Researcher: The target is a YhcG N-terminal domain-containing protein from Chromatiaceae: MSEPNDLNDAPDRLLGELRGMITDAREQLAQTANAALTMLYWNLGSRLHREILGEKRAEYGTQIVAAVGRQLSGWLGSAFSEENLWRMIQFAEAFSSKPRRLTRR

The starting binder is a nanobody, numbered sequentially along its chain: QVQLVESGGGLVQAGGSLRLSCAASGITLSDAINAWYRQDPGKQRALVARIFMGGSIYYDDSVKGRFTISRDNAKNTVHLQMNSLKPEDTAVYYCNAFDYRASTHYWGQGTQVTVSS

Predicted structure:
């Protein structure tokens, strides 16, 4: 049986509980979004790597990544610049199977 | 400013081996895509082998099992070990590096490989 609280404990305890619920939900959303972005970057890198791995013309394959980077960064922002697409290729190369969900912890 | 210098070419009998080396200055090869190409007189350069920044490797079907590309990050060199050489492997061999930060391909001067029957 819980002890009764004085008149000032209930609002503080309630606020703490509500703040915790909000913080936990925001953390879950952030973790889910991070996992989705990680999977996106792996998939983009993997697809680009496959496109250029066996390309016999030295400059053609790298020009594709440059052209795709210009178009995607113009549409979707600097996260998809040519340099970042190359980093996504490196990422996919380092993790030959799809990465699992990434968490902050 | 970037320079790639090939070495290790020469004349060898069929069935023999050679090891090509490419030394780089002004660029870090582990940050680049590296490749070996070869060229017969009057023909276009043909891809022999490629190694990506993370170490994934592609070989042309004509050299698989006989050639090995490798990179030595400490020495900033890339190598092509060529075993079981055939007269058809006779060509000028070129080192290539693509630096994605500069979006630029660099080429060496080429080294002659001649395989006698």
């Amino acid at each position: 049986m819980s002890e009764p609280n004085d008149l000032n404990d209930a609002p503080d305890r309630l606020l703490g509980e509500l703040r915790g619920m909000i913080t936990d939900a925001r953390e879950q959303l952030a973790q889910t979004a991070n996992a989705a972005l990680t999977m996106l970057y792996w998939n983009l890198g993997s697809r680009l790597h496959r496109e250029i791995l066996g390309e016999k013309r030295a400059e053609y394959g790298t020009q594709i990544v440059a052209a795709v980077g210009r178009q995607l960064s113009g549409w979707l922002g600097s996260a998809f610049s040519e340099e970042n697409l190359w980093r996504m290729i490196q990422f996919a190369e380092a993790f030959s199977s799809k990465p699992r969900r990434l968490t902050r912890r | 400013q970037v320079q790639l210098v090939e070495s290790g070419g020469g004349l060898v009998q069929a069935g023999g081996s050679l090891r090509l080396s490419c030394a780089a200055s002004g660029i870090t090869l582990s940050d680049a895509i590296n490749a070996w190409y070869r060229q017969d007189p009057g023909k276009q350069r043909a891809l022999v082998a490629r190694i990506f920044m993370g170490g994934s490797i592609y070989y042309d079907d004509s050299v698989k099992g006989r050639f090995t590309i490798s990179r030595d990050n400490a020495k900033n060199t890339v190598h092509l070990q060529m075993n079981s050489l055939k007269p058809e492997d006779t060509a000028v061999y070129y080192c290539n590096a693509f630096d994605y930060r500069a979006s630029t391909h660099y080429w060496g001067q080429g080294t002659q490989v001649t395989v006698s029957s």

Where does it sit?

Modeller: On a mostly helical site comprising the target's His49, the stretch from Ile52 to Thr62, and exposed residues from Glu82 to Glu93. All structures and binding effects here are computed, not measured. Each design is compared with the template, the best design so far.

Researcher: Is predicted binding gained or reduced with R50A?

Modeller: Greatly reduced. Arg50 in CDR2 hydrogen-bonds to the backbone of the target's Leu53 and Glu55. Alanine has neither the reach nor the donor groups, which probably explains why no reliable pose emerges.

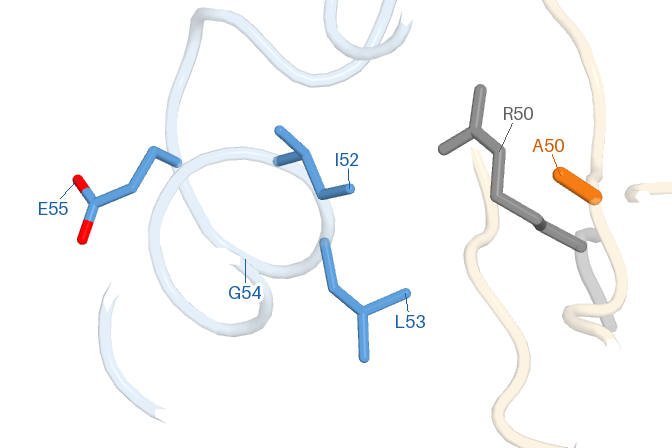
R50A beside target Ile52, Leu53, Gly54 and Glu55, with the old side chain gray, the new one orange and target residues blue. Dashes in these pictures mark polar contacts in a single prediction; the text goes by what most predictions agree on, which may be fewer bonds.

Researcher: After G55D/S56K, does predicted binding go down?

Modeller: Yes, sharply, and the pose is uncertain. Both original CDR2 residues hydrogen-bond to the target's Glu93 through their backbones, and Ser56 also bonds to target His49. Aspartate might repel Glu93, or lysine might crowd the turn; the effects cannot be separated.

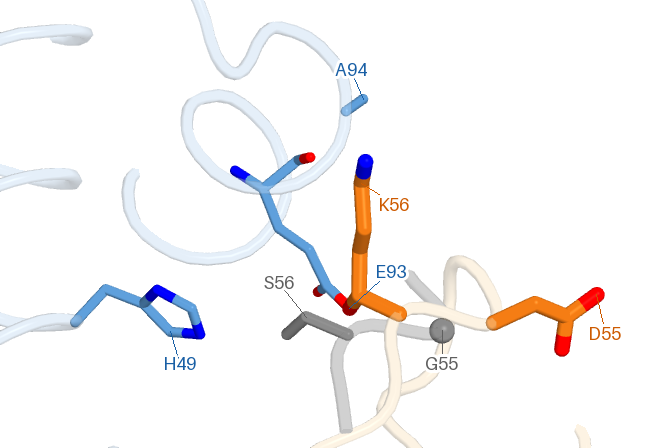
G55D/S56K near target His49, Glu93 and Ala94.

Researcher: Rate S56R/H105K: helps, hurts, or neutral?

Modeller: It hurts the prediction badly, leaving no dependable placement. Besides Ser56, it replaces CDR3's His105, which touches the target's Ala58, Glu59 and Thr62. Positive charges near glutamates look attractive, but either long side chain could disrupt existing hydrogen bonds.

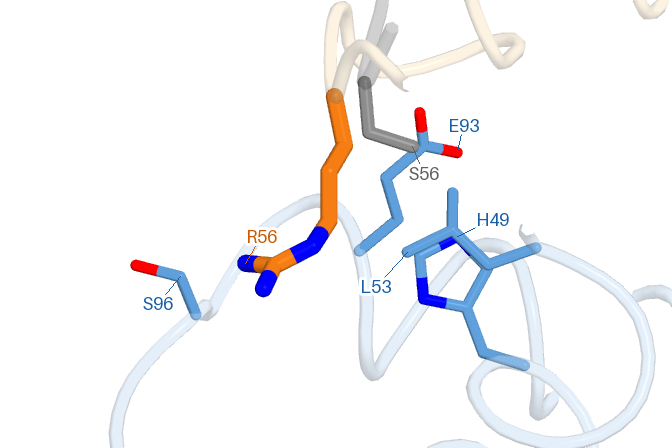
S56R near target His49, Leu53, Glu93 and Ser96.

Researcher: Should F52W be considered a gain-of-binding variant?

Modeller: No, a large loss is predicted. Phe52 in CDR2 nestles among the target's His49, Ile52, Leu53 and Glu93. Tryptophan yields no trustworthy pose, plausibly because its double ring is too big.

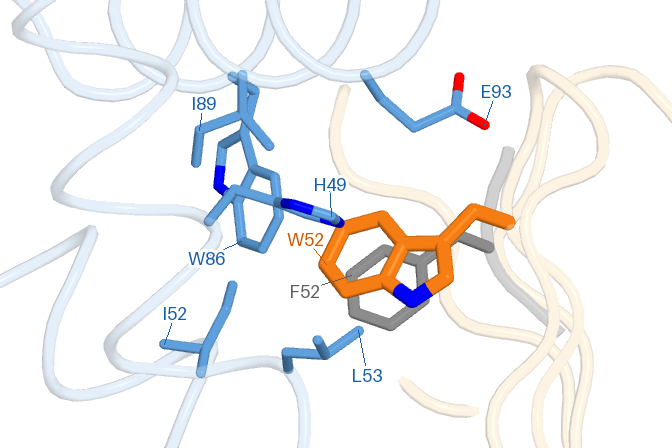
F52W among target His49, Ile52, Leu53, Trp86, Ile89 and Glu93.

Researcher: Does Y58V/F98H gain or reduce binding?

Modeller: Predicted binding is reduced, and the pose becomes unreliable. CDR2's Tyr58 covers target Leu53 and Gly54, while CDR3's Phe98 meets target Thr62 and Trp86. Valine is shorter and histidine more polar, so either could weaken the packing.

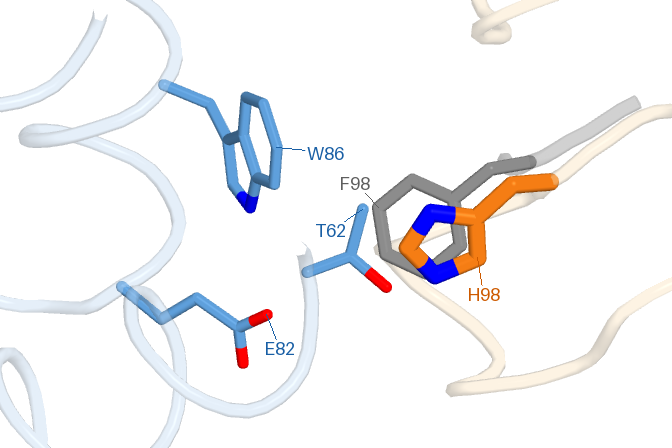
F98H near target Thr62, Glu82 and Trp86.

Researcher: Does binding fall with M53K?

Modeller: Yes, steeply in the prediction, with no convincing pose. Met53 in CDR2 rests against the target's Gln90. Lysine is similarly long, but partly burying its charge may be costly.

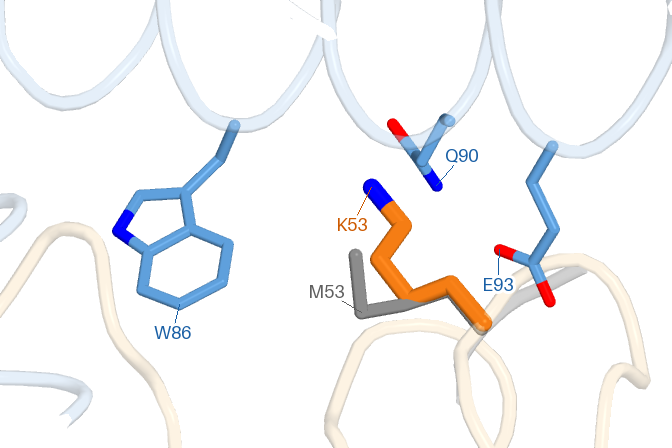
M53K laid onto the earlier design's pose, near target Trp86, Gln90 and Glu93.

Researcher: Is F52M helpful, harmful or neutral?

Modeller: Helpful, by the prediction. Met52 keeps phenylalanine's contacts with target His49, Ile52 and Leu53, but leaves Glu93. The binder's Arg50 now also leans on Leu53, its Met53 reaches target Trp86, and its Tyr100 trades target Glu83 for Gln90. A flexible side chain may let the surfaces settle together. This becomes the template.

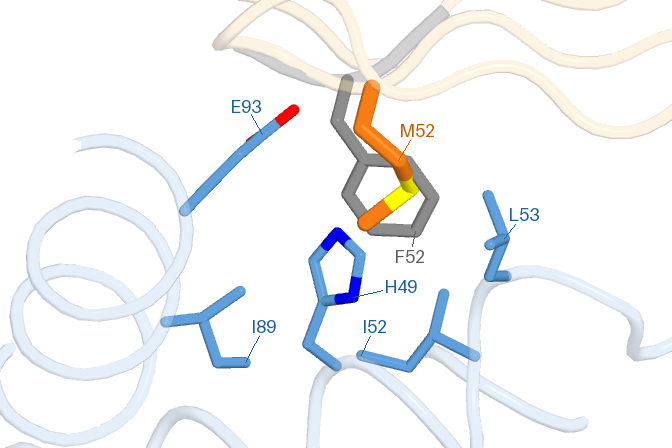
F52M among target His49, Ile52, Leu53, Ile89 and Glu93.

Researcher: Does Y58F count as a gain?

Modeller: No, predicted binding is about level. Phenylalanine covers target Leu53 and Gly54 just as tyrosine does, suggesting that the hydroxyl adds little. The template keeps Tyr58.

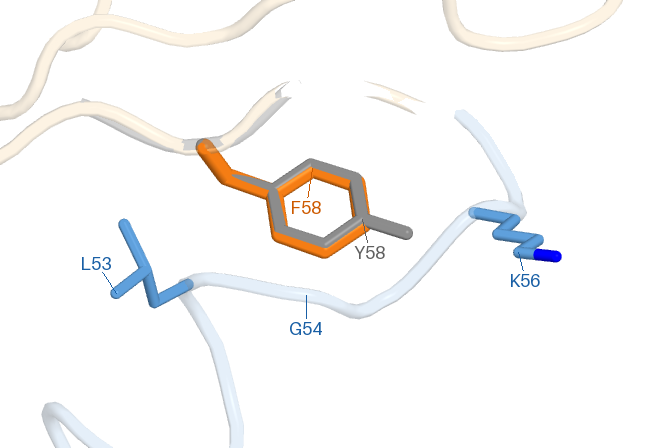
Y58F near target Leu53, Gly54 and Lys56.

Researcher: Is binding gained or reduced with S56H?

Modeller: A gain is predicted. Histidine keeps both side-chain and backbone hydrogen bonds to target Glu93, and packs against target His49 where serine made a hydrogen bond. The ring seems to add surface while remaining polar. Framework Trp107 also gains a hydrogen bond to target Glu59. His56 joins the template.

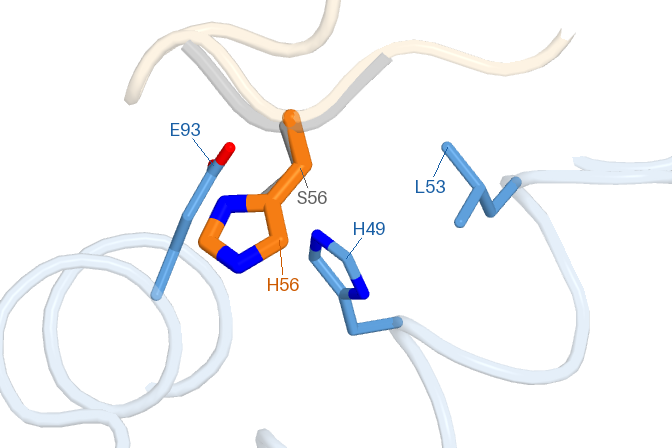
S56H beside target His49, Leu53 and Glu93.

Researcher: After R50N/H56N, does binding drop?

Modeller: Yes, the modelled drop is large and the pose uncertain. Arg50 in this template bonds to the backbone of target Ile52, Leu53 and Glu55, a span asparagine probably cannot cover. That fits R50A, although losing His56's ring beside target His49 and Glu93 may contribute.

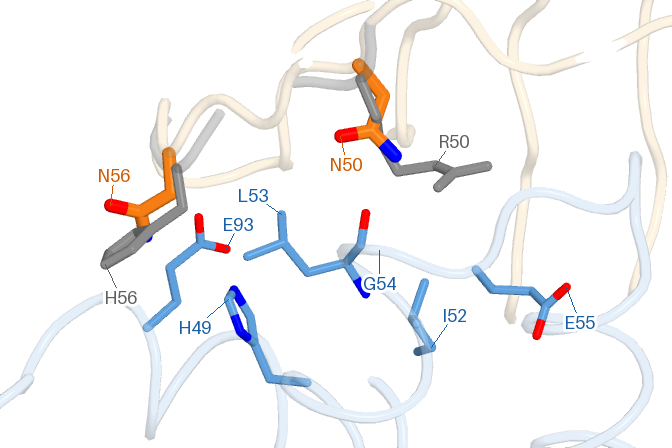
R50N/H56N laid onto the earlier design's pose, near target His49, Ile52, Leu53, Glu55 and Glu93.

Researcher: How does Y100W rate?

Modeller: Roughly neutral in the prediction. Tyr100 in CDR3 lies against target Trp86 and Gln90, hydrogen-bonding to the latter. Tryptophan loses that bond but extends to target Glu83 and Arg87. The binder's Ser103 and Trp107 also lose their bonds to target Glu82 and Glu59, respectively. The gains and losses may cancel, and the template stands.

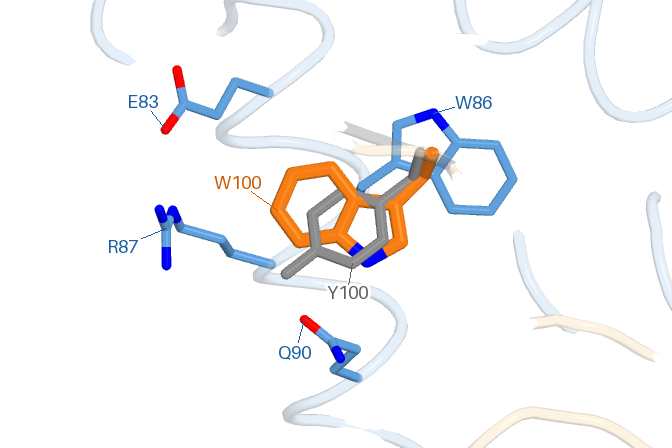
Y100W near target Glu83, Trp86, Arg87 and Gln90.

Researcher: Is Y100W/H105L a gain-of-binding variant?

Modeller: Yes, it is predicted to gain. Trp100 now touches target Glu83 and Trp86. Leu105 gives up histidine's hydrogen bond to target Thr62 and sits against Ala58 and Glu59. Framework Tyr37 regains bonds to the backbone of target Lys56 and Ala58, though the Ser103 and Trp107 bonds again disappear. Since Y100W alone is neutral, H105L appears to make the difference, at least alongside Trp100, perhaps through nonpolar packing on Ala58. Both edits enter the template.

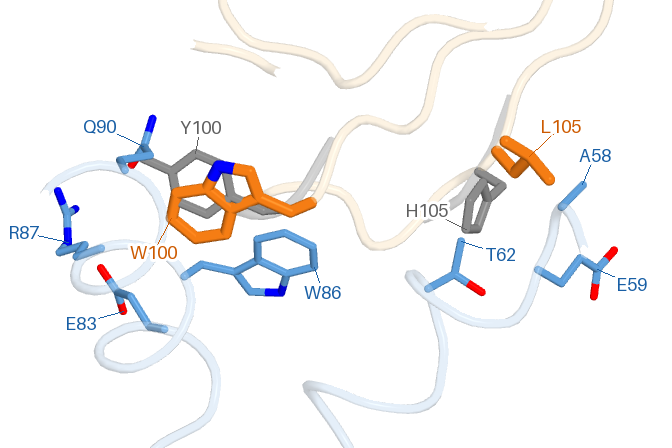
Y100W/H105L with target Ala58, Glu59, Thr62, Glu83, Trp86, Arg87 and Gln90.

Researcher: Does I33W/N96Y raise or reduce binding?

Modeller: It reduces predicted binding heavily, with no credible pose. CDR1's Ile33 contacts target Trp86, while CDR3's Asn96 only grazes target Ala58. Either new aromatic ring could demand more room than is available.

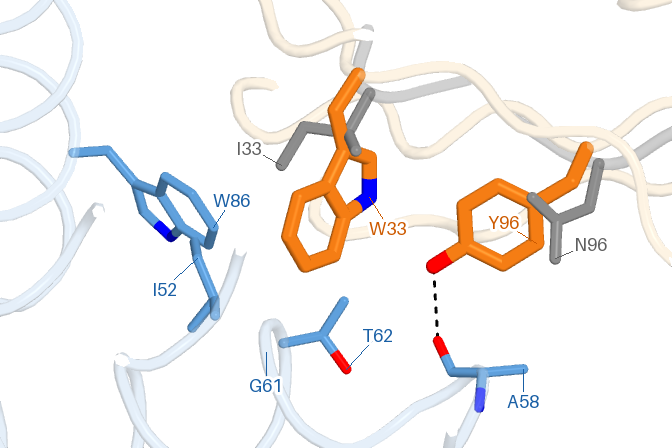
I33W/N96Y near target Ile52, Ala58, Gly61, Thr62 and Trp86.

Researcher: Does binding go down after M52L?

Modeller: Yes, a long way in the prediction. Leucine still touches target His49 and Leu53 but misses Ile52, and the binder's Arg50 stops packing against Leu53. Branched leucine may lack the reach of methionine or phenylalanine, though these small contact changes hardly explain so large a loss.

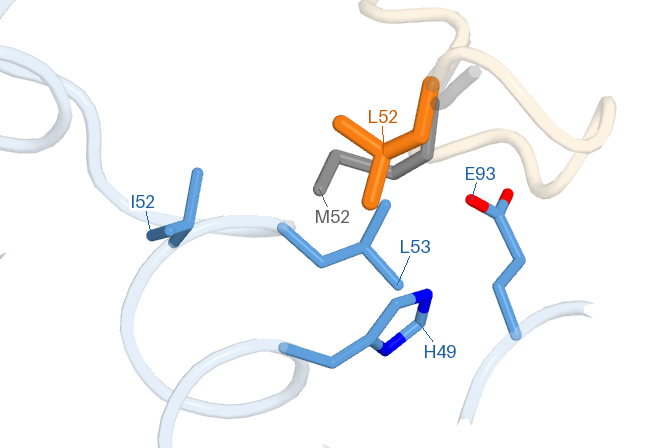
M52L among target His49, Ile52, Leu53 and Glu93.

Researcher: Does H56L help, hurt or do neither?

Modeller: It is predicted to hurt. Leucine retains the packing on target His49 and Glu93 and the backbone bond, and even adds target Leu53. It cannot supply histidine's side-chain hydrogen bond to Glu93, which apparently matters more. His56 stays.

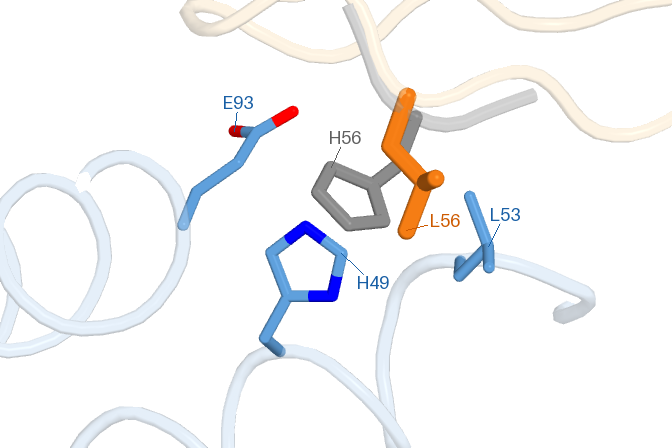
H56L beside target His49, Leu53 and Glu93.

Researcher: Should Y58V/W100I be considered a gain?

Modeller: No, it loses much of its predicted binding and has no reliable pose. Smaller, branched side chains replace the rings over target Leu53 and Gly54 and over target Glu83 and Trp86. Both designs containing Val58 fare poorly, but neither isolates it.

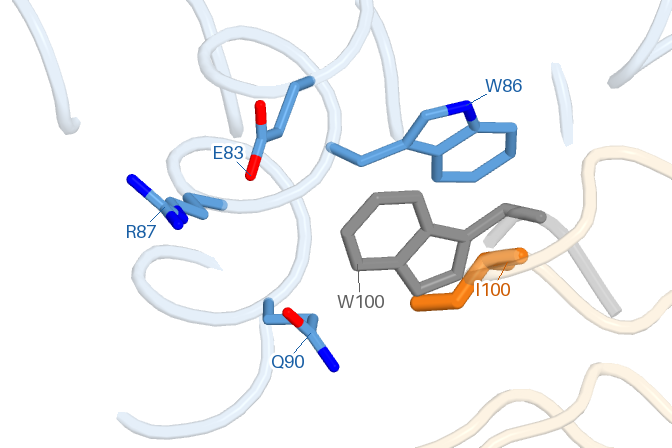
W100I near target Glu83, Trp86, Arg87 and Gln90.

Researcher: Which design is best overall?

Modeller: The one carrying F52M/S56H/Y100W/H105L, with a confidently modelled interface and far better predicted binding than the start: QVQLVESGGGLVQAGGSLRLSCAASGITLSDAINAWYRQDPGKQRALVARIMMGGHIYYDDSVKGRFTISRDNAKNTVHLQMNSLKPEDTAVYYCNAFDWRASTLYWGQGTQVTVSS

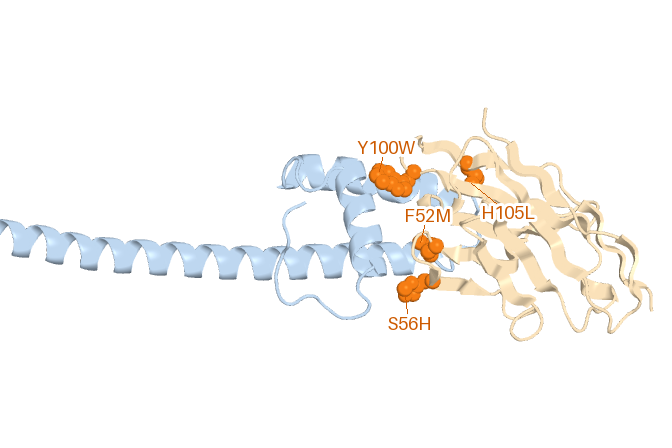
The final complex, with the target pale blue, the binder pale orange and the changed side chains as orange spheres.

Researcher: What does this target want from a binder?

Modeller: The predictions favor a closely fitted CDR2. They want arginine at binder position 50 to reach the target's backbone, and methionine at 52 to fit against target His49, Ile52 and Leu53. Target Glu93 takes backbone hydrogen bonds from binder residues 54 to 56, with histidine at 56 adding one from its side chain.

Around target Trp86, the best design keeps nonpolar Ile33, Met53 and Phe98, plus an aromatic ring at 100. Tyrosine or phenylalanine serves at binder position 58. Leucine at 105, tried only with Trp100, suits target Ala58. In the framework, Tyr37 bonds to the target's backbone and Asp60 forms a salt bridge with target Lys56.

The predictions argue against alanine at binder position 50, tryptophan or leucine at 52, lysine at 53 and leucine at 56. More tentatively, because the evidence comes from paired edits, they discourage new charges at 55, 56 and 105, added bulk at 33 and 96, and giving up the rings at 58 and 100.